# Designing a minibinder for a cyclophilin-like fold protein

A tryptophan sits on a loop of our target, a cyclophilin-like fold protein from Mycobacteriaceae, offering a broad aromatic face. Our 73-residue binder meets this site with two helices and their connecting loop. Every structure and binding effect here is inferred by computation, not measured.

Target: MTRPVRALQIACSAMLVAACVAPAGRSDTPAPPLRLRVVIGDTTLTGRLFDNATARDLASQLPMTLTFGDLHGVEKGAPLPRKLSVDGMPAGDDPQVGDLGYWAPDGNLVLYYGDVAYWNGIMRIGHLDGDMDALATLSGDFSATVELVG

Starting binder: SEEERERRRRKRLKKLESAIENFDWRQEEIDQRIAELESGTPAGQFSIAELEAYRDANAEQIAELIREEAAAQ

All substitutions are in the binder, and the starting design is our first running best.

## Trial 1: Arg33 to Tyr, Tyr54 to His

Problem: Is the variant with Arg33 to Tyr and Tyr54 to His a poorer predicted binder than the running best?

Solution: Yes, far poorer, with no reliable placement on the target. Arg33, in the first helix, forms a salt bridge with target Asp106 that tyrosine cannot replace. Tyr54, in the second, covers the target's Pro105 and Asn120. Either loss could matter.

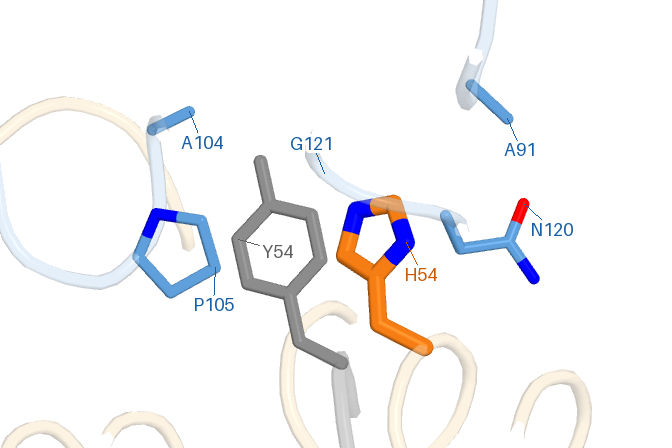
Tyr54 to His near target Pro105 and Asn120, with the old side chain gray, the new orange and target residues blue. These views use one predicted model apiece and draw its polar contacts as dashes; the description keeps to bonds found in a majority of the models.

## Trial 2: Leu51 to Lys, Asn58 to Lys

Problem: Rank these two lysines against the running best: which design is predicted to bind more strongly?

Solution: The running best, by far; the variant's position is uncertain. In the second helix, Leu51 touches target Pro105, while Asn58 hydrogen-bonds to target Asn120, including its backbone. Long, charged side chains may suit neither spot.

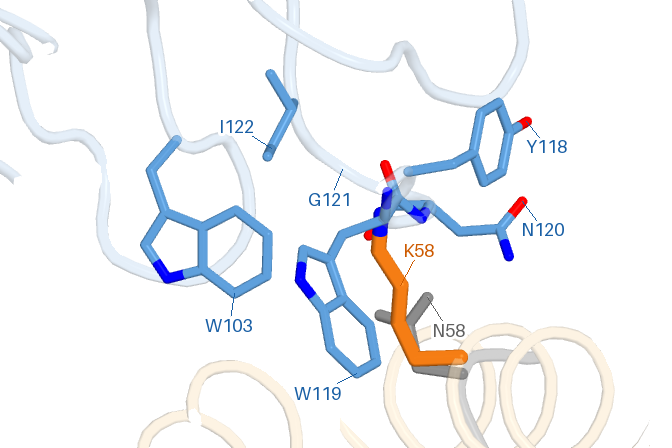
Asn58 to Lys, laid onto the earlier pose, near target Trp119 and Asn120.

## Trial 3: Asn58 to Tyr

Problem: If Asn58 to Tyr were the only difference, would predicted binding remain the same?

Solution: No, it would fall sharply, leaving no dependable pose. A bulky ring probably cannot reproduce the small amide's hydrogen bonds to target Asn120.

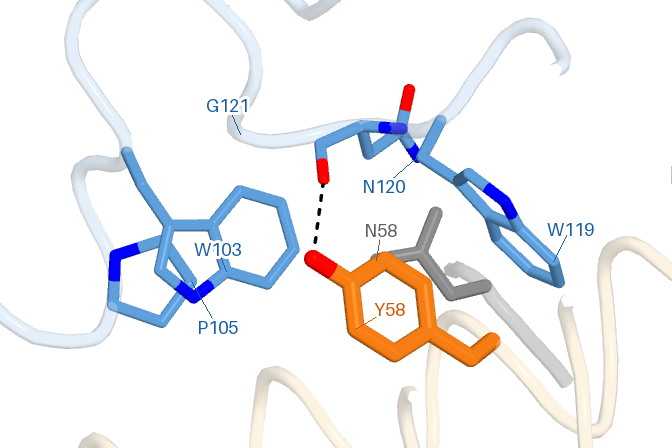
Asn58 to Tyr near target Trp119 and Asn120.

## Trial 4: Phe23 to Arg, Ala57 to Asp

Problem: What is the expected outcome of Phe23 to Arg with Ala57 to Asp?

Solution: Probably much weaker binding, without a settled pose. Phe23, in the first helix, rests against target Trp119, and Ala57, in the second, against target Asn120. Charging either nonpolar contact could be costly.

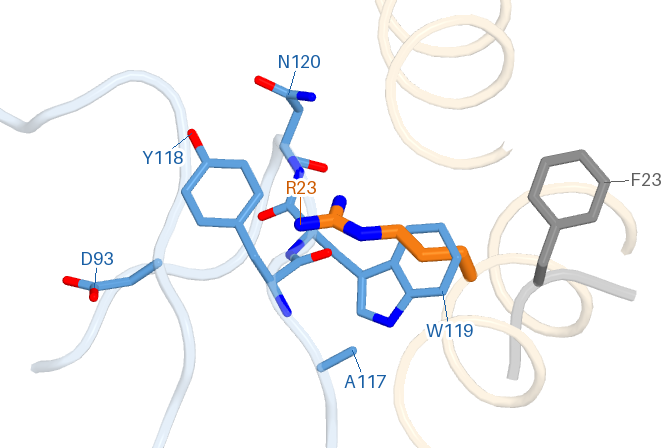
Phe23 to Arg, laid onto the earlier pose, near target Tyr118 and Trp119.

## Trial 5: Ala19 to Leu, Leu51 to Phe

Problem: Is the variant with Ala19 to Leu and Leu51 to Phe a poorer predicted binder?

Solution: Yes, poorer. In the first helix, Leu19 reaches target Ala117, which alanine only grazes, and Phe51 retains the contact with target Pro105. These contacts do not explain the decline.

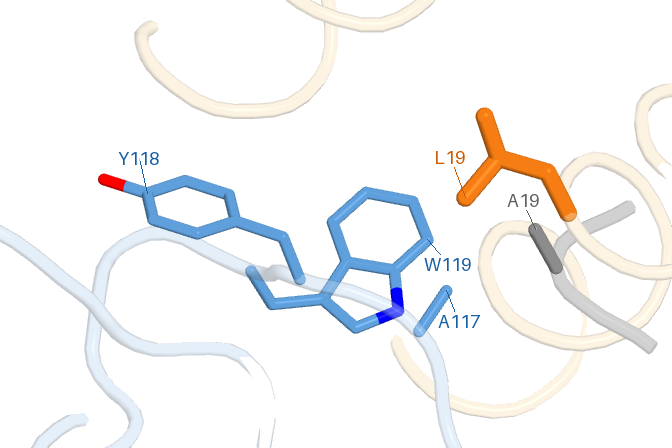
Ala19 to Leu near target Ala117 and Trp119.

## Trial 6: Lys14 to Arg, Tyr54 to Pro

Problem: Which is predicted to bind more strongly, this pair or the running best?

Solution: The running best, by a wide margin; the variant cannot be placed reliably. Lys14, in the first helix, has no lasting target contact. Proline removes the ring facing target Pro105 and may distort the second helix, making it the likelier, though unproven, cause.

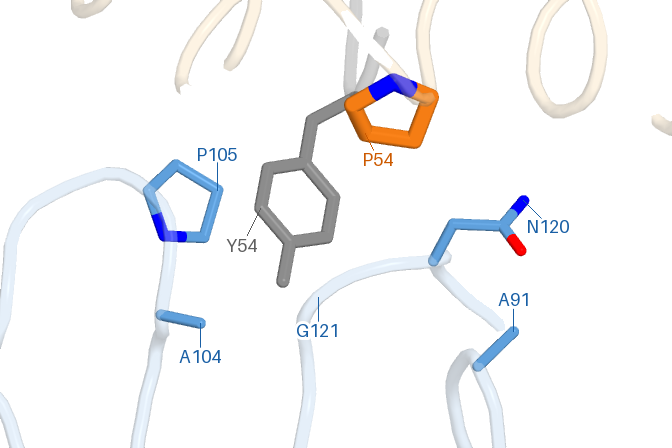
Tyr54 to Pro, laid onto the earlier pose, near target Pro105 and Asn120.

## Trial 7: Gln61 to Arg

Problem: With Gln61 to Arg alone, would predicted binding remain the same?

Solution: No, it would increase. Gln61, in the second helix, touches target Tyr118; arginine also reaches target Trp119. Its flat, positive tip may suit these aromatic rings. Binder Glu29 additionally gains a hydrogen bond to target Trp103. We carry Arg61 forward.

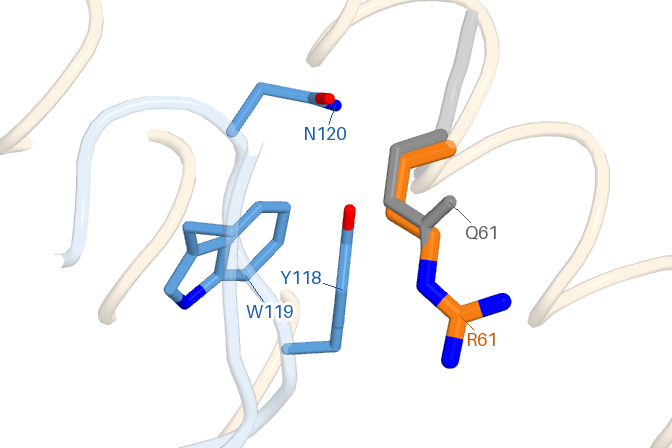
Gln61 to Arg near target Tyr118 and Trp119.

## Trial 8: Arg33 to Lys, Leu51 to Met

Problem: What is the expected outcome of Arg33 to Lys with Leu51 to Met?

Solution: Probably unchanged binding. Lys33 loses the salt bridge to target Asp106, and Met51 only brushes target Pro105, so neither original contact seems indispensable. The running best stays.

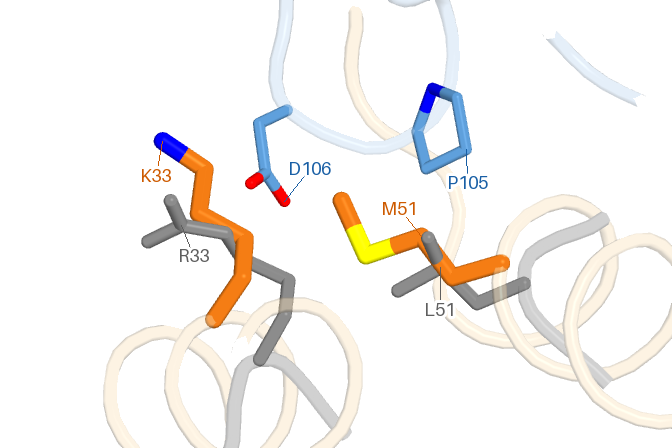
Arg33 to Lys and Leu51 to Met near target Pro105 and Asp106.

## Trial 9: Tyr54 to Ile, Ile62 to Leu

Problem: Is the variant with Tyr54 to Ile and Ile62 to Leu a poorer predicted binder?

Solution: No, a better one. Ile54 keeps the target's Pro105 and Asn120 but leaves its Ala104 and Gly121. Nearby in the second helix, Leu62 loosens contact with target Trp119. The binder may be reseating: its Lys15 pairs with target Asp115, and its Gln45 switches hydrogen bonding to the target's Tyr102 and Leu84 backbone. Both substitutions go forward, their contributions unseparated.

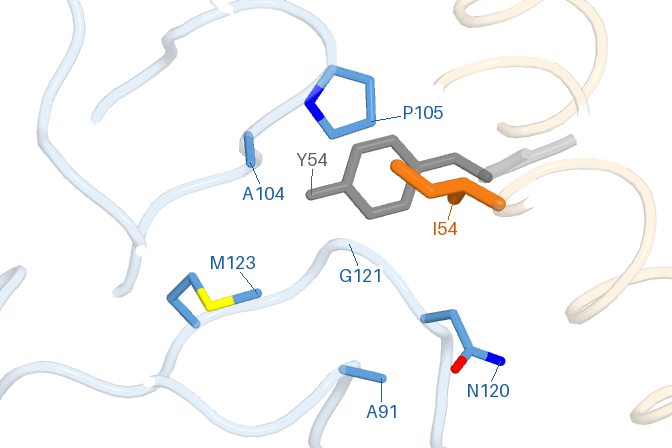
Tyr54 to Ile near target Pro105 and Asn120.

## Trial 10: Phe23 to Tyr, Asn58 to Leu

Problem: Rank this pair against the running best: which is predicted to bind more strongly?

Solution: The running best, by far; no convincing pose emerges for the variant. Tyrosine adds a hydroxyl to the ring facing target Trp119. Leucine approximates asparagine's size, but its side chain cannot hydrogen-bond to target Asn120. That loss fits the other position 58 results, although Tyr23 may contribute.

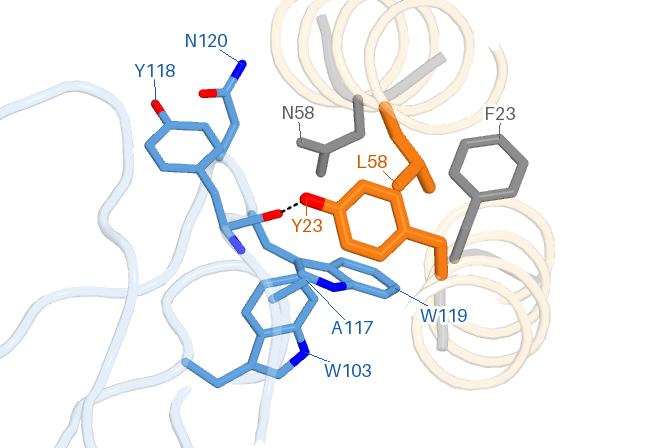
Asn58 to Leu and Phe23 to Tyr near target Trp119 and Asn120.

## Trial 11: Trp25 to Asn

Problem: With Trp25 to Asn alone, would predicted binding remain the same?

Solution: No, it would drop steeply, and the pose becomes uncertain. Trp25, in the first helix, lies against target His72. A small polar side chain probably cannot replace that broad surface.

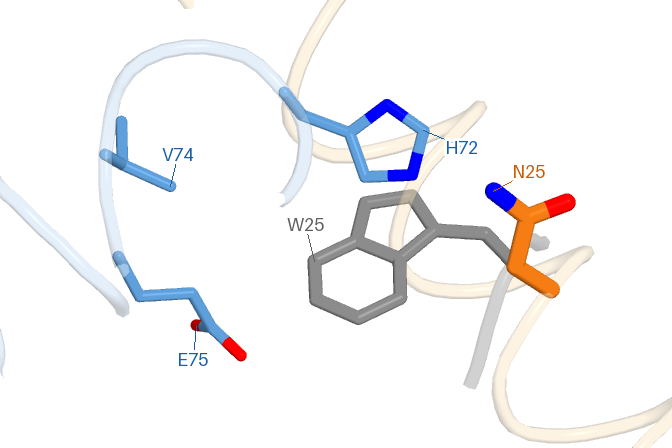
Trp25 to Asn near target His72, Val74 and Glu75.

## Trial 12: Ile20 to Lys, Glu29 to Gln

Problem: What is the expected outcome of Ile20 to Lys with Glu29 to Gln?

Solution: Probably much stronger binding. Both lie in the first helix, where position 20 makes no steady target contact either way. Glu29 hydrogen-bonds to target Trp103 but sits near the likewise negative target Asp106. Neutral Gln29 trades that bond for contact with the aspartate, plausibly relieving repulsion, though neither substitution is tested alone. Binder Asn22 gains a hydrogen bond to target Glu75, and binder Trp25 shifts from target His72 to Trp103. Both substitutions are kept.

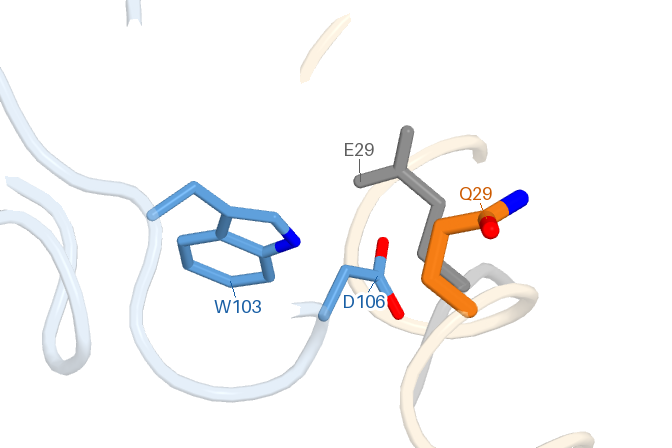
Glu29 to Gln near target Trp103 and Asp106.

## Trial 13: Gly44 to Thr

Problem: Is the Gly44 to Thr variant a poorer predicted binder?

Solution: No, an equivalent one. In the connecting loop, glycine skims target Lys83, whereas threonine hydrogen-bonds to the backbone of target Pro105. The new bond brings no evident gain, so Gly44 stays.

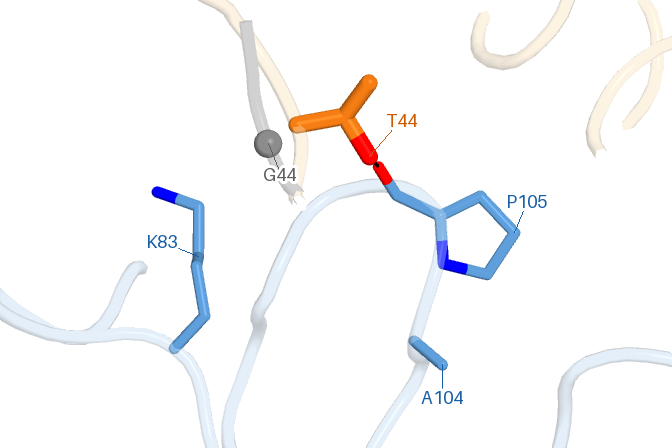
Gly44 to Thr near target Lys83 and Pro105.

## Trial 14: Leu65 to Asp

Problem: Which is predicted to bind more strongly, Leu65 to Asp or the running best?

Solution: The running best. Leu65, in the second helix, grazes target Trp119; aspartate loses touch. Despite new polar contacts elsewhere, binder Asn22 loses its hydrogen bonds to the target's Glu75 and Trp119. Leucine may help hold the helices in position.

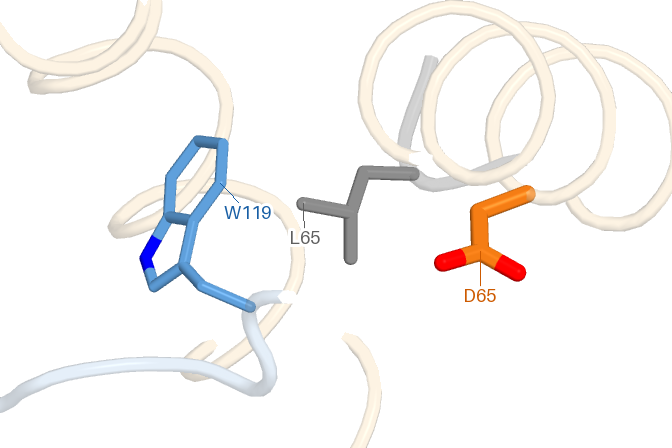
Leu65 to Asp near target Trp119.

## Trial 15: Arg26 to Leu

Problem: With Arg26 to Leu alone, would predicted binding remain the same?

Solution: No, it would decrease. From the first helix, leucine still touches the target's Trp103 and Trp119, but loses the salt bridge to its Glu75 and the contact with its Ile122. This spot appears to reward both reach and positive charge.

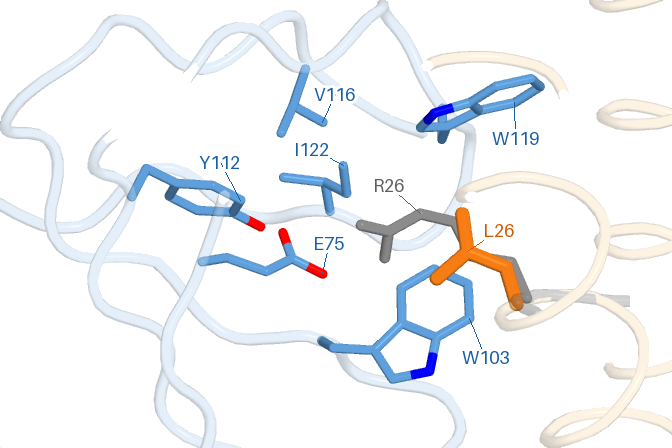
Arg26 to Leu near target Glu75, Trp103 and Trp119.

## Trial 16: Arg26 to Leu, Arg61 to Ile

Problem: What is the expected outcome of Arg26 to Leu with Arg61 to Ile?

Solution: Probably much weaker binding. The salt bridge to target Glu75 disappears again, and binder Asn58 loses a hydrogen bond to target Asn120. Ile61 still touches the target's Tyr118 and Trp119, yet the decline exceeds that of Leu26 alone, suggesting arginine offers more than contact.

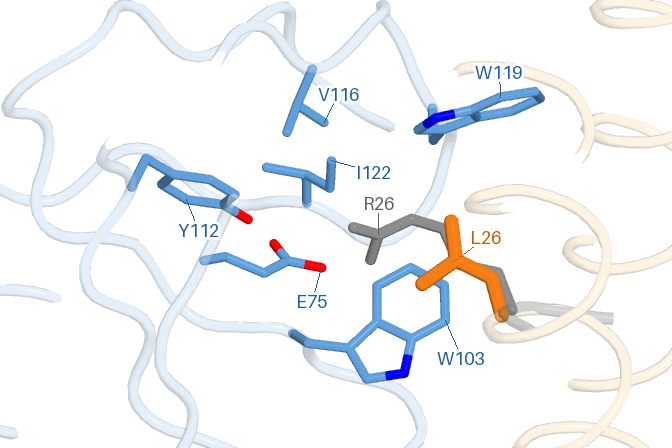
Arg26 to Leu near target Glu75, Trp103 and Ile122.

## Trial 17: Gln45 to Val, Ile54 to Tyr

Problem: Is the variant with Gln45 to Val and Ile54 to Tyr a poorer predicted binder?

Solution: Yes, much poorer. In the connecting loop, valine still touches target Lys83 but loses the hydrogen bonds to the target's Tyr102 and Leu84 backbone. Tyr54 regains contact with target Gly121, while binder Asn22 loses target Glu75. Either substitution might unseat the binder.

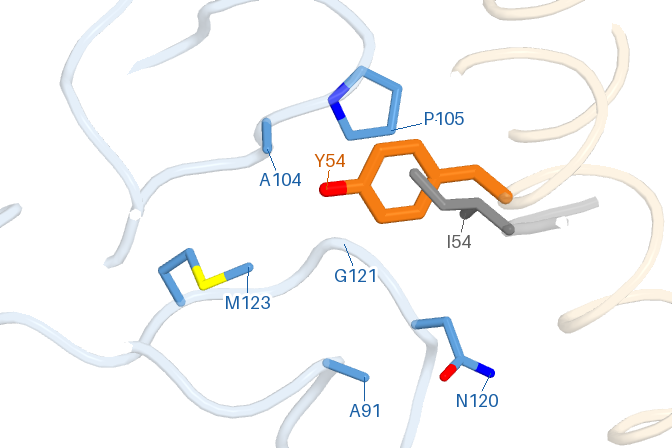
Ile54 to Tyr near target Pro105, Asn120 and Gly121.

## Trial 18: Asn22 to Tyr, Gln29 to Asn

Problem: Rank this pair against the running best: which is predicted to bind more strongly?

Solution: The running best, by far. Tyr22 spreads from the first helix across the target's His72, Val74 and Val116, still hydrogen-bonding to its Glu75 but no longer to its Trp119. Asn29 adds hydrogen bonds to the target's Trp103 and Asp106. Binder Arg33 nears the likewise positive target Lys83, but the contacts do not readily explain so large a decline.

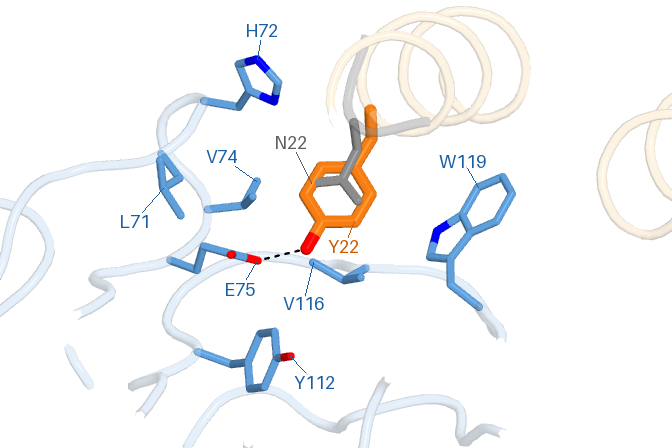
Asn22 to Tyr near target His72, Glu75 and Trp119.

## What this target wants

The best design comes from trial 12 and carries Ile20 to Lys, Glu29 to Gln, Tyr54 to Ile, Gln61 to Arg and Ile62 to Leu. Its modelled interface is confident, and its predicted binding is far better than the starting design's.

Final binder: SEEERERRRRKRLKKLESAKENFDWRQEQIDQRIAELESGTPAGQFSIAELEAIRDANAERLAELIREEAAAQ

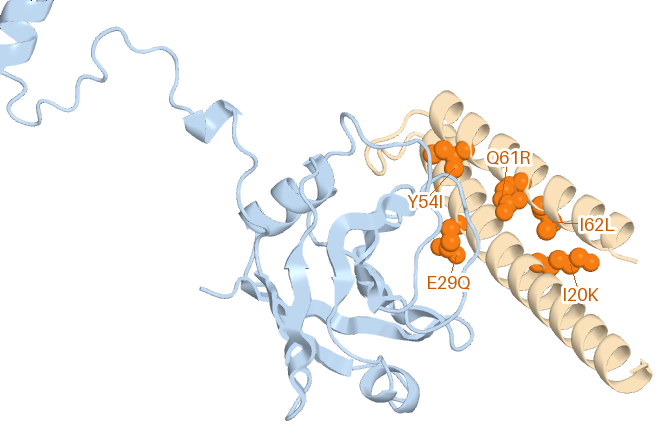
The final complex, with the target pale blue, the binder pale orange and side chains differing from the start as orange spheres.

The predictions favor surrounding target Trp119 with binder Arg26, which also pairs with target Glu75, and Arg61, which also meets target Tyr118. They favor a small amide at binder position 58 for target Asn120, a large aromatic at 25 near the target's Leu71 and Trp103, and nonpolar leucine at 65.

Less certainly, because the evidence comes from paired substitutions, they favor binder Phe23 and Asn22 beside target Trp119, neutral Gln29 beside target Asp106, compact Ile54 over target Pro105, and hydrogen-bonding Gln45 toward target Tyr102.

They argue against replacing Asn58, shrinking Trp25, making Arg26 or Arg61 aliphatic, putting an acid at 65, or adding bulk simply to gain contacts.